# Designing a minibinder for a tail terminator

A phenylalanine stands out along one strand of the tail terminator from Bacillales, offering an aromatic ring beside backbone groups that can pair with a partner strand. A 70-residue minibinder is modelled against this site.

Target sequence: MLTQHITDALASRLNSSFPGILLISREDAVPIPEPPYFQTELELAEFEPISQRRYAARFRFRIFYKPAAGQPVAGIMDEMLESLTELEVEGRPCRAAAVAWERPEREGAAAEEEYFSAEYVIQVSSDSAESVPKMQTLQQGGGLK

Starting binder: SLEAKALEYSKGLKKEQKALIREKFAGKPLNFIPYLAKMRGQYYTVVEAQVVGTDESDVVIFPIDEKDLQ

Predicted complex (target, then binder):
Amino acid sequence: MLTQHITDALASRLNSSFPGILLISREDAVPIPEPPYFQTELELAEFEPISQRRYAARFRFRIFYKPAAGQPVAGIMDEMLESLTELEVEGRPCRAAAVAWERPEREGAAAEEEYFSAEYVIQVSSDSAESVPKMQTLQQGGGLK
Amino acid sequence: SLEAKALEYSKGLKKEQKALIREKFAGKPLNFIPYLAKMRGQYYTVVEAQVVGTDESDVVIFPIDEKDLQ
């Protein structure tokens, strides 16, 4: 699993910083809980070669916060600005490449929900994919072999 | 935006994509975790597939054709 360590690190940081707020992800099949809760989404994983065997993997997350009825979001969003500047990934610090409270503006569609955006860069190596012993479709052609 | 369309596209695995992945695992039950990836300007749907109840997994990559994002 290429994303597991960074996803786990984000979840761990949110749980430790906001222990009274449930955390769900886009992979959860359970019913949406009553607020308050966080919902995380991996928006994009971008890979850039550093060398023959190493890639910088940039992971961009959206974190949605659903407040209890009548409660504002601003306090939690401000706290996320501080708490998400650094994660612990496999026991090592990982500074955010970007953190931001986003209020998207859309034309012709319903107003998009606010979210917190966080980006992290970790290095991955073709030899260190422990949970994927065969990268059977890494030949740029895509699809199954 | 193109990236926003690609994100929406990557969330929905087509029946053909699921069938190809299942065939590769000899029909074993799978958890699918799709996400959007980008490398050298090209977007991909990356699917991390894990055999339910085991550590057996693989990563399957499908290029996203920009014609499908219109």
């Amino acid at each position: 699993m290429l994303t597991q360590h960074i996803t786990d690190a984000l979840a761990s940081r949110l749980n430790s910083s906001f222990p009274g707020i449930l955390l769900i992800s886009r992979e959860d099949a359970v019913p949406i809980p009553e607020p308050p809760y966080f919902q995380t989404e991996l928006e994009l994983a971008e890979f850039e070669p550093i060398s023959q065997r190493r890639y910088a993997a940039r992971f961009r997350f959206r974190i949605f916060y659903k407040p209890a009825a009548g409660q504002p979001v601003a306090g939690i969003m401000d706290e996320m600005l501080e708490s998400l500047t650094e994660l612990e990934v496999e026991g090592r610090p990982c500074r955010a490449a970007a953190v931001a409270w986003e209020r998207p503006e859309r034309e012709g569609a319903a107003a998009e929900e606010e979210y917190f955006s966080a980006e992290y860069v970790i290095q991955v190596s073709s030899d260190s994919a422990e949970s994927v012993p065969k990268m059977q479709t890494l030949q740029q052609g895509g699809g199954l072999k | 935006s193109l990236e926003a369309k690609a994100l929406e596209y990557s969330k929905g695995l087509k029946k053909e994509q699921k069938a190809l992945i299942r065939e590769k695992f000899a029909g074993k039950p799978l958890n699918f975790i799709p996400y959007l990836a980008k490398m050298r300007g090209q977007y991909y749907t990356v699917v991390e597939a894990q055999v339910v109840g085991t550590d057996e997994s693989d990563v399957v990559i499908f290029p996203i054709d920009e014609k499908d994002l219109q």

All structures and outcomes here are computed predictions, and none is an experimental finding.

At the start, the binder's first strand makes backbone hydrogen bonds to target A45 and F47, while its first helix forms salt bridges with target E41 and R60. Each round mutates the current lead, the best binder so far.

## Round 1: L36→Y/D58→N

Binder L36, in the first strand, rests on target L44 and pairs with the backbone of target A45. Binder D58, in the third strand, grazes target V132 and K134. How do tyrosine and asparagine fare?

The calculation strongly disfavors them, and the starting design stays. No reliable complex emerges. Tyrosine may fit poorly here, but the two effects cannot be separated.

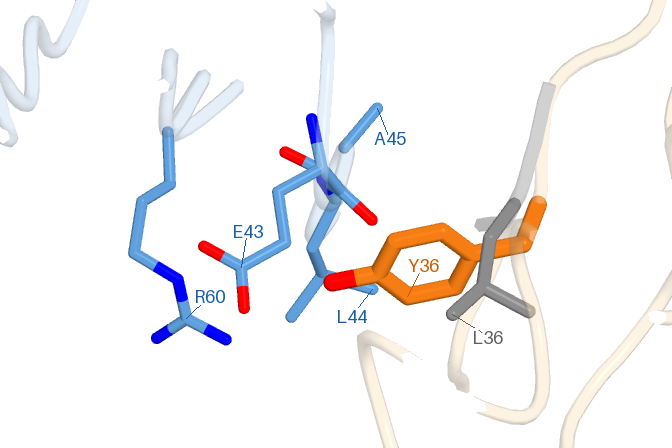
L36→Y overlaid on the earlier pose, with the old side chain gray, the new one orange, and target E43, L44, A45 and R60 blue. Only one of the repeated predictions is pictured each time, with dashes for its possible hydrogen bonds; the discussion ignores those that don't recur across predictions.

## Round 2: N31→L/L36→P

What if proline replaces binder L36 against target L44, while leucine replaces N31, a residue of the same strand with no lasting contact?

This pair is expected to help and becomes the current lead. Binder P36 keeps the bond to target A45, which its carbonyl can still accept, and touches target E43 and L44. The binder shifts, bringing its A37 against target A45. That reseating may explain the gain, though neither mutation is tested alone.

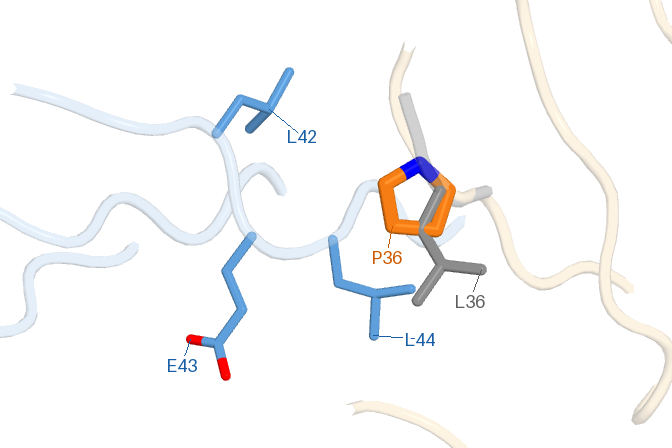
L36→P beside target L42, E43 and L44.

## Round 3: E3→D/E48→H/V59→L

Binder E3, in the helix, forms a salt bridge with target R60. Binder E48, in the second strand, hydrogen-bonds to target L2 and T3, and binder V59 touches the same L2. Do aspartate, histidine and leucine suit these places?

They are disfavored and dropped. In a shifted pose, binder D3 keeps the salt bridge, H48 turns to target Q4, and L59 has no stable partner. Losing hold of the target's first three residues is a plausible cost.

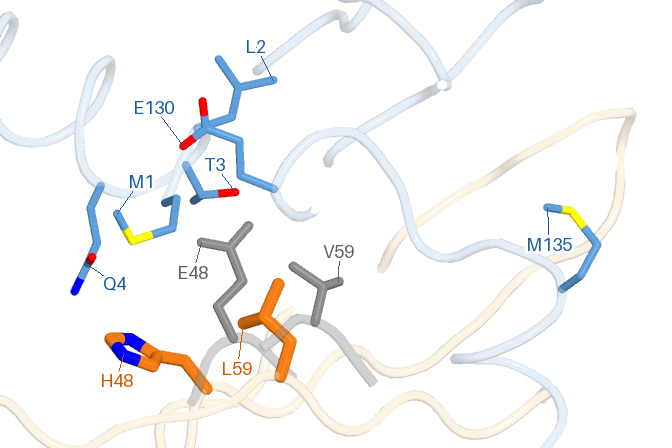
E48→H and V59→L near target M1, L2, T3 and Q4.

## Round 4: Q17→G/M39→F

Binder Q17, in the helix, makes no consistent contact, while first-strand M39 lies against target F47, P49 and Y55. What comes of glycine and phenylalanine?

The calculation favors them, and both carry forward. Binder F39 sits among target F47, Y55, M135 and Q139, and a shift brings binder K14 and K18 to target E27. A rigid ring probably suits this largely aromatic, nonpolar pocket, although glycine may contribute too.

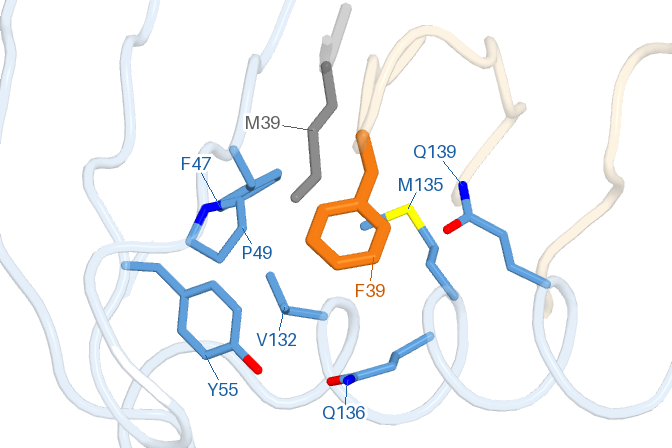
M39→F among target F47, P49, Y55, M135 and Q139.

## Round 5: L7→F/P63→S

Binder L7, in the helix, leans on target E43, and third-strand P63 now has no regular partner. How does the design respond to phenylalanine and serine?

The pair is expected to hurt greatly and is discarded. With no dependable pose, crowding by the ring and a loosened strand are only guesses.

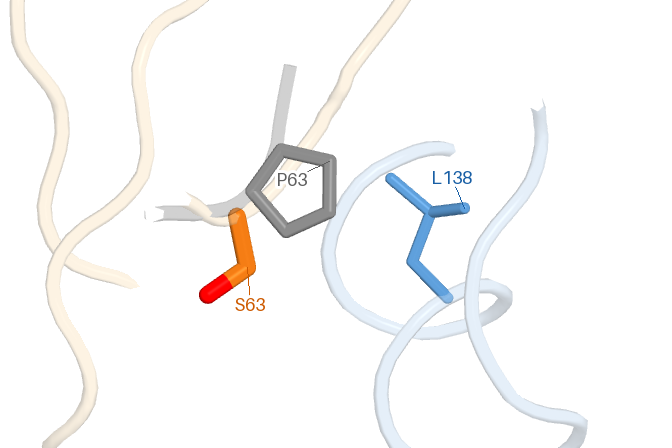
P63→S overlaid on the earlier pose near target L138.

## Round 6: E3→A/P36→T

Binder E3 pairs with target R60, while binder P36 touches target E43 and L44 and bonds to target A45. What do alanine and threonine do here?

They are heavily disfavored, leaving the current lead unchanged. The binder cannot be placed with confidence. Alanine cannot form the salt bridge, a likely cost, but threonine's share is unknown.

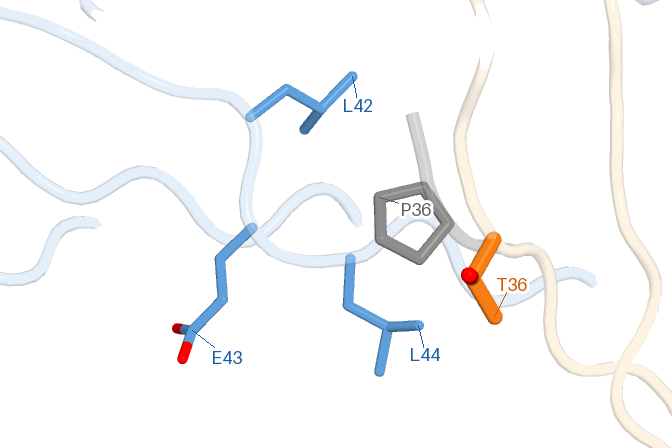
P36→T overlaid on the earlier pose beside target L42, E43 and L44.

## Round 7: F39→L/V46→A

Binder F39 contacts target F47, Y55, M135 and Q139, whereas second-strand V46 has no lasting contact. What happens when both shrink?

The change is expected to hurt and is not kept. The pose moves, and binder L39 reaches only target F47 and P49. Leucine seems too small to span the pocket, though alanine could also disturb the binder's own packing.

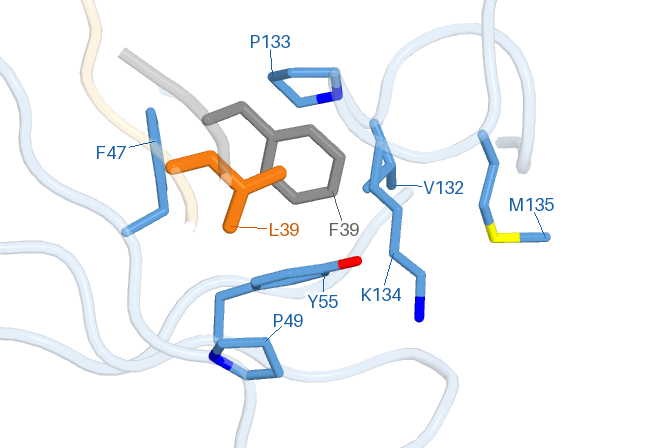
F39→L among target F47, P49, Y55 and M135.

## Round 8: E3→P/Y43→D

What if proline replaces binder E3, the partner of target R60, and aspartate replaces second-strand Y43, which just brushes target L44?

The calculation disfavors this by a wide margin, so the current lead stands. No trustworthy pose results. Proline removes the charge facing target R60, and losing the tyrosine may unsettle the binder's sheet.

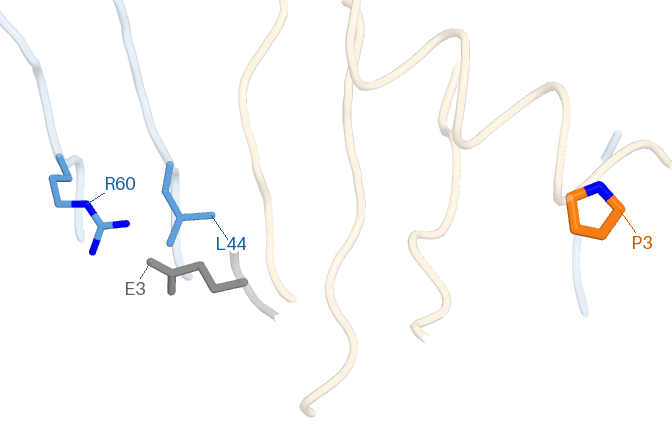
E3→P overlaid on the earlier pose near target L44 and R60.

## Round 9: P36→L/P63→L

Binder P36 lies along target E43, L44 and A45, while binder P63 makes no stable contact. How do two leucines compare?

Together they are expected to hurt badly, and both prolines stay for this round. There is no reliable complex, so contacts cannot explain the result or assign it to either position.

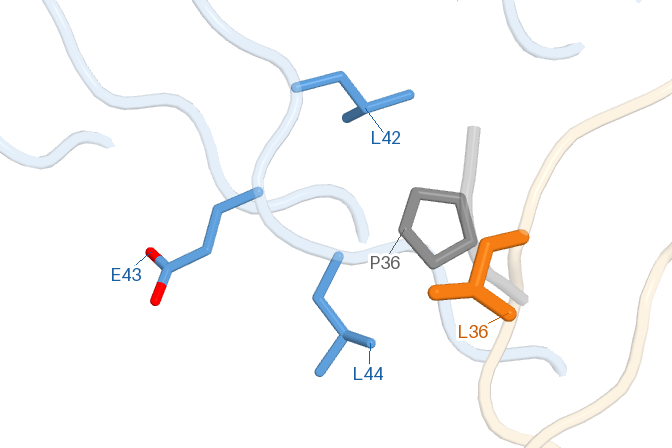
P36→L near target L42, E43 and L44.

## Round 10: K38→W/E48→N

Binder K38, in the first strand, bonds to the backbone of target A45 and F47 and rests on target E46. Binder E48 touches target M1 and hydrogen-bonds to target T3. What follows from tryptophan and asparagine?

The variant is strongly disfavored and set aside. Its placement is uncertain. A bulky neutral ring may suit acidic target E46 less than lysine does, and asparagine may fall short of target T3.

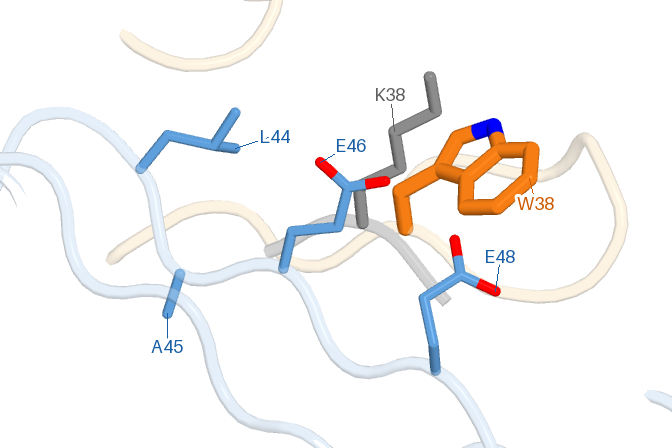
K38→W overlaid on the earlier pose beside target L44, A45 and E46.

## Round 11: A37→K/Q42→N

Binder A37 skims target L44, A45 and F47, and second-strand Q42 has no consistent partner. Where do lysine and asparagine leave the design?

They are expected to hurt severely, and neither is retained. No convincing pose appears. A long, charged side chain may be hard to accommodate where the strands meet.

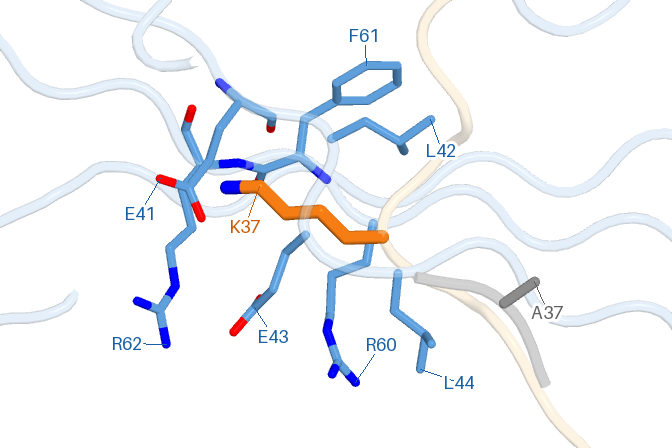
A37→K overlaid on the earlier pose near target L42, E43, L44 and R60.

## Round 12: L7→Y/Y44→S/V59→K

Binder L7 touches target E43, binder Y44 in the second strand meets target L138, and binder V59 now lacks a lasting contact. What is the effect of replacing all three?

The calculation sharply disfavors the trio, and the current lead holds. No pose is dependable. Serine may give up useful packing, or a ring at binder position 7 may fit poorly, consistent with round 5.

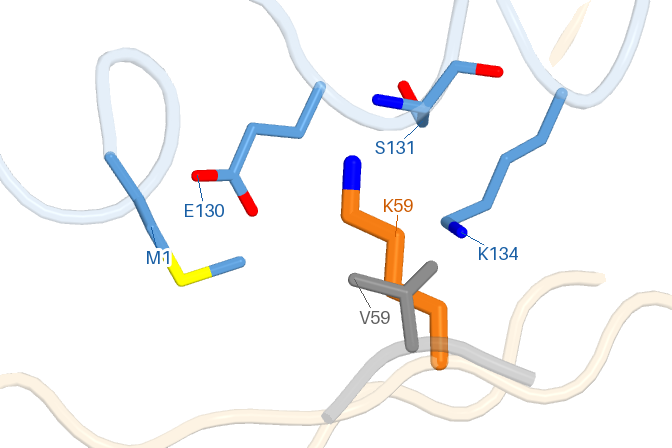
V59→K overlaid on the earlier pose near target M1, E130, S131 and K134.

## Round 13: R40→L/E48→L

Binder R40, in a loop, lies on target P49, and binder E48 engages target M1 and T3. What if both charges give way to leucine?

This is expected to hurt greatly and is dropped. The complex is too uncertain to interpret, but leucine's side chain cannot hydrogen-bond to target T3, which may matter.

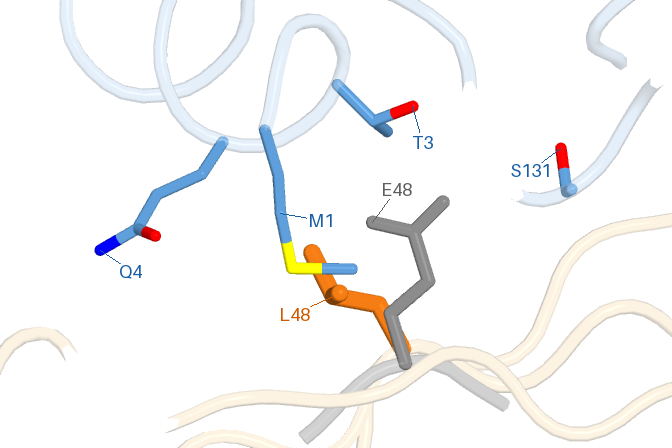
E48→L overlaid on the earlier pose near target M1, T3 and Q4.

## Round 14: K15→E/P36→L/R40→K

Binder K15, in the helix, has no stable partner. Binder P36 bonds to target A45, and binder R40 touches target P49. How do glutamate, leucine and lysine perform?

The set is favored and becomes the current lead. Binder L36 pairs with the backbones of both target E43 and A45, plausibly because leucine has the amide hydrogen that proline lacks. Binder F32 gains a backbone bond to target E27, and binder K18 a salt bridge to it. Binder K40 makes only glancing contacts, and E15 sits near the like charge of target E27.

No mutation earns sole credit, but P63→L now looks the likelier culprit in round 9.

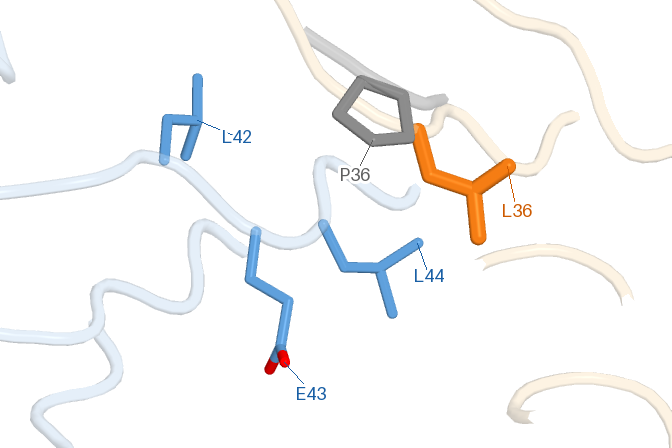
P36→L alongside target L42, E43 and L44.

## Round 15: F32→M/E48→L

Binder F32, in the first strand, lies against target E27 and bonds to its backbone, while binder E48 bonds to target T3. What do methionine and leucine bring?

The calculation strongly disfavors them, so neither stays. The binder shifts, and its M32 loses target E27 and only grazes target D28. Binder L48 still touches target M1 and T3 but makes no hydrogen bond. Either loss could contribute.

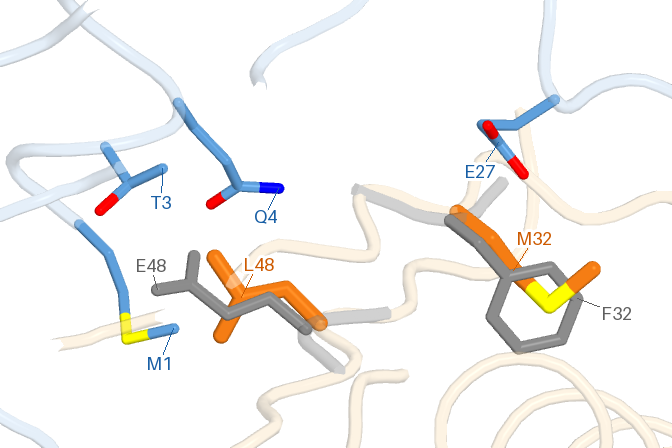
E48→L and F32→M with target M1, T3, Q4 and E27.

## Round 16: E3→F/L36→F

Binder E3 pairs with target R60, and binder L36 rests on target L44 while bonding to target E43 and A45. What does phenylalanine do in both places?

It is expected to hurt greatly, and the current lead remains. Binder F36 keeps leucine's contacts, while F3 trades the salt bridge for contact with target L44. The lost charge pair is the likelier cause, though extra bulk at position 36 may also cost.

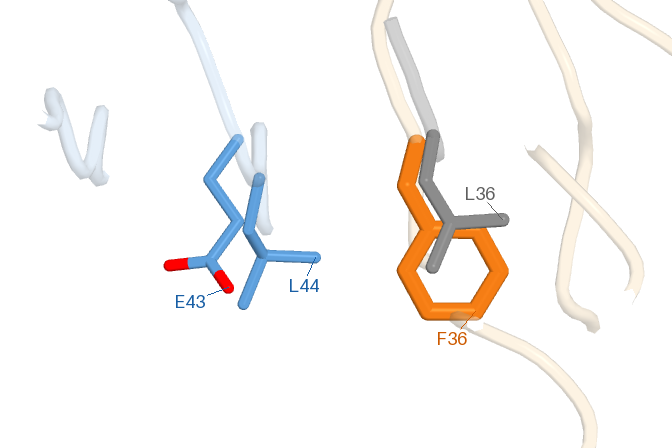
L36→F beside target E43 and L44.

## What the target wants

The best design comes from round 14 and carries K15→E/Q17→G/N31→L/M39→F/R40→K, with position 36 back at leucine. It is strongly favored over the start, and its interface is predicted with confidence.

Final binder: SLEAKALEYSKGLKEEGKALIREKFAGKPLLFIPYLAKFKGQYYTVVEAQVVGTDESDVVIFPIDEKDLQ

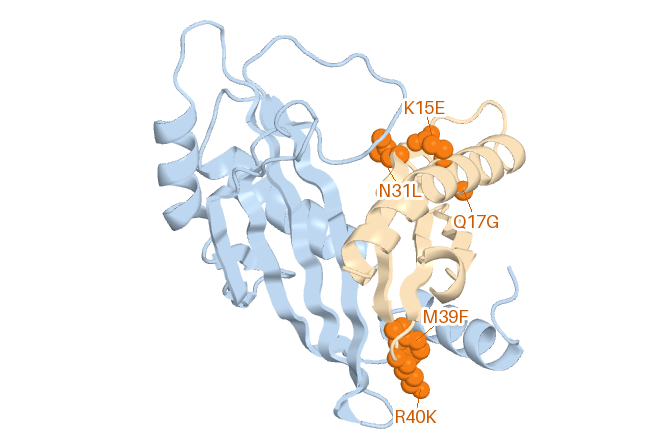
The final complex, with the target pale blue, the binder pale orange, and side chains that differ from the start as orange spheres.

The predictions favor a binder strand whose L36 and K38 pair with the backbone of target E43, A45 and F47, and whose F32 bonds to target E27. They favor an aromatic ring at binder position 39, spanning target F47, Y55 and M135, with binder Y44 and I61 covering target M135 and L138. Glutamates at binder positions 3 and 48 supply polar anchors to target R60 and T3.

Disfavored variants remove those anchors, shrink binder F39 or Y44, put rings at binder positions 7, 36 or 38, place lysine at 37, or replace P63. Because these mutations always come in groups, each individual warning remains an inference.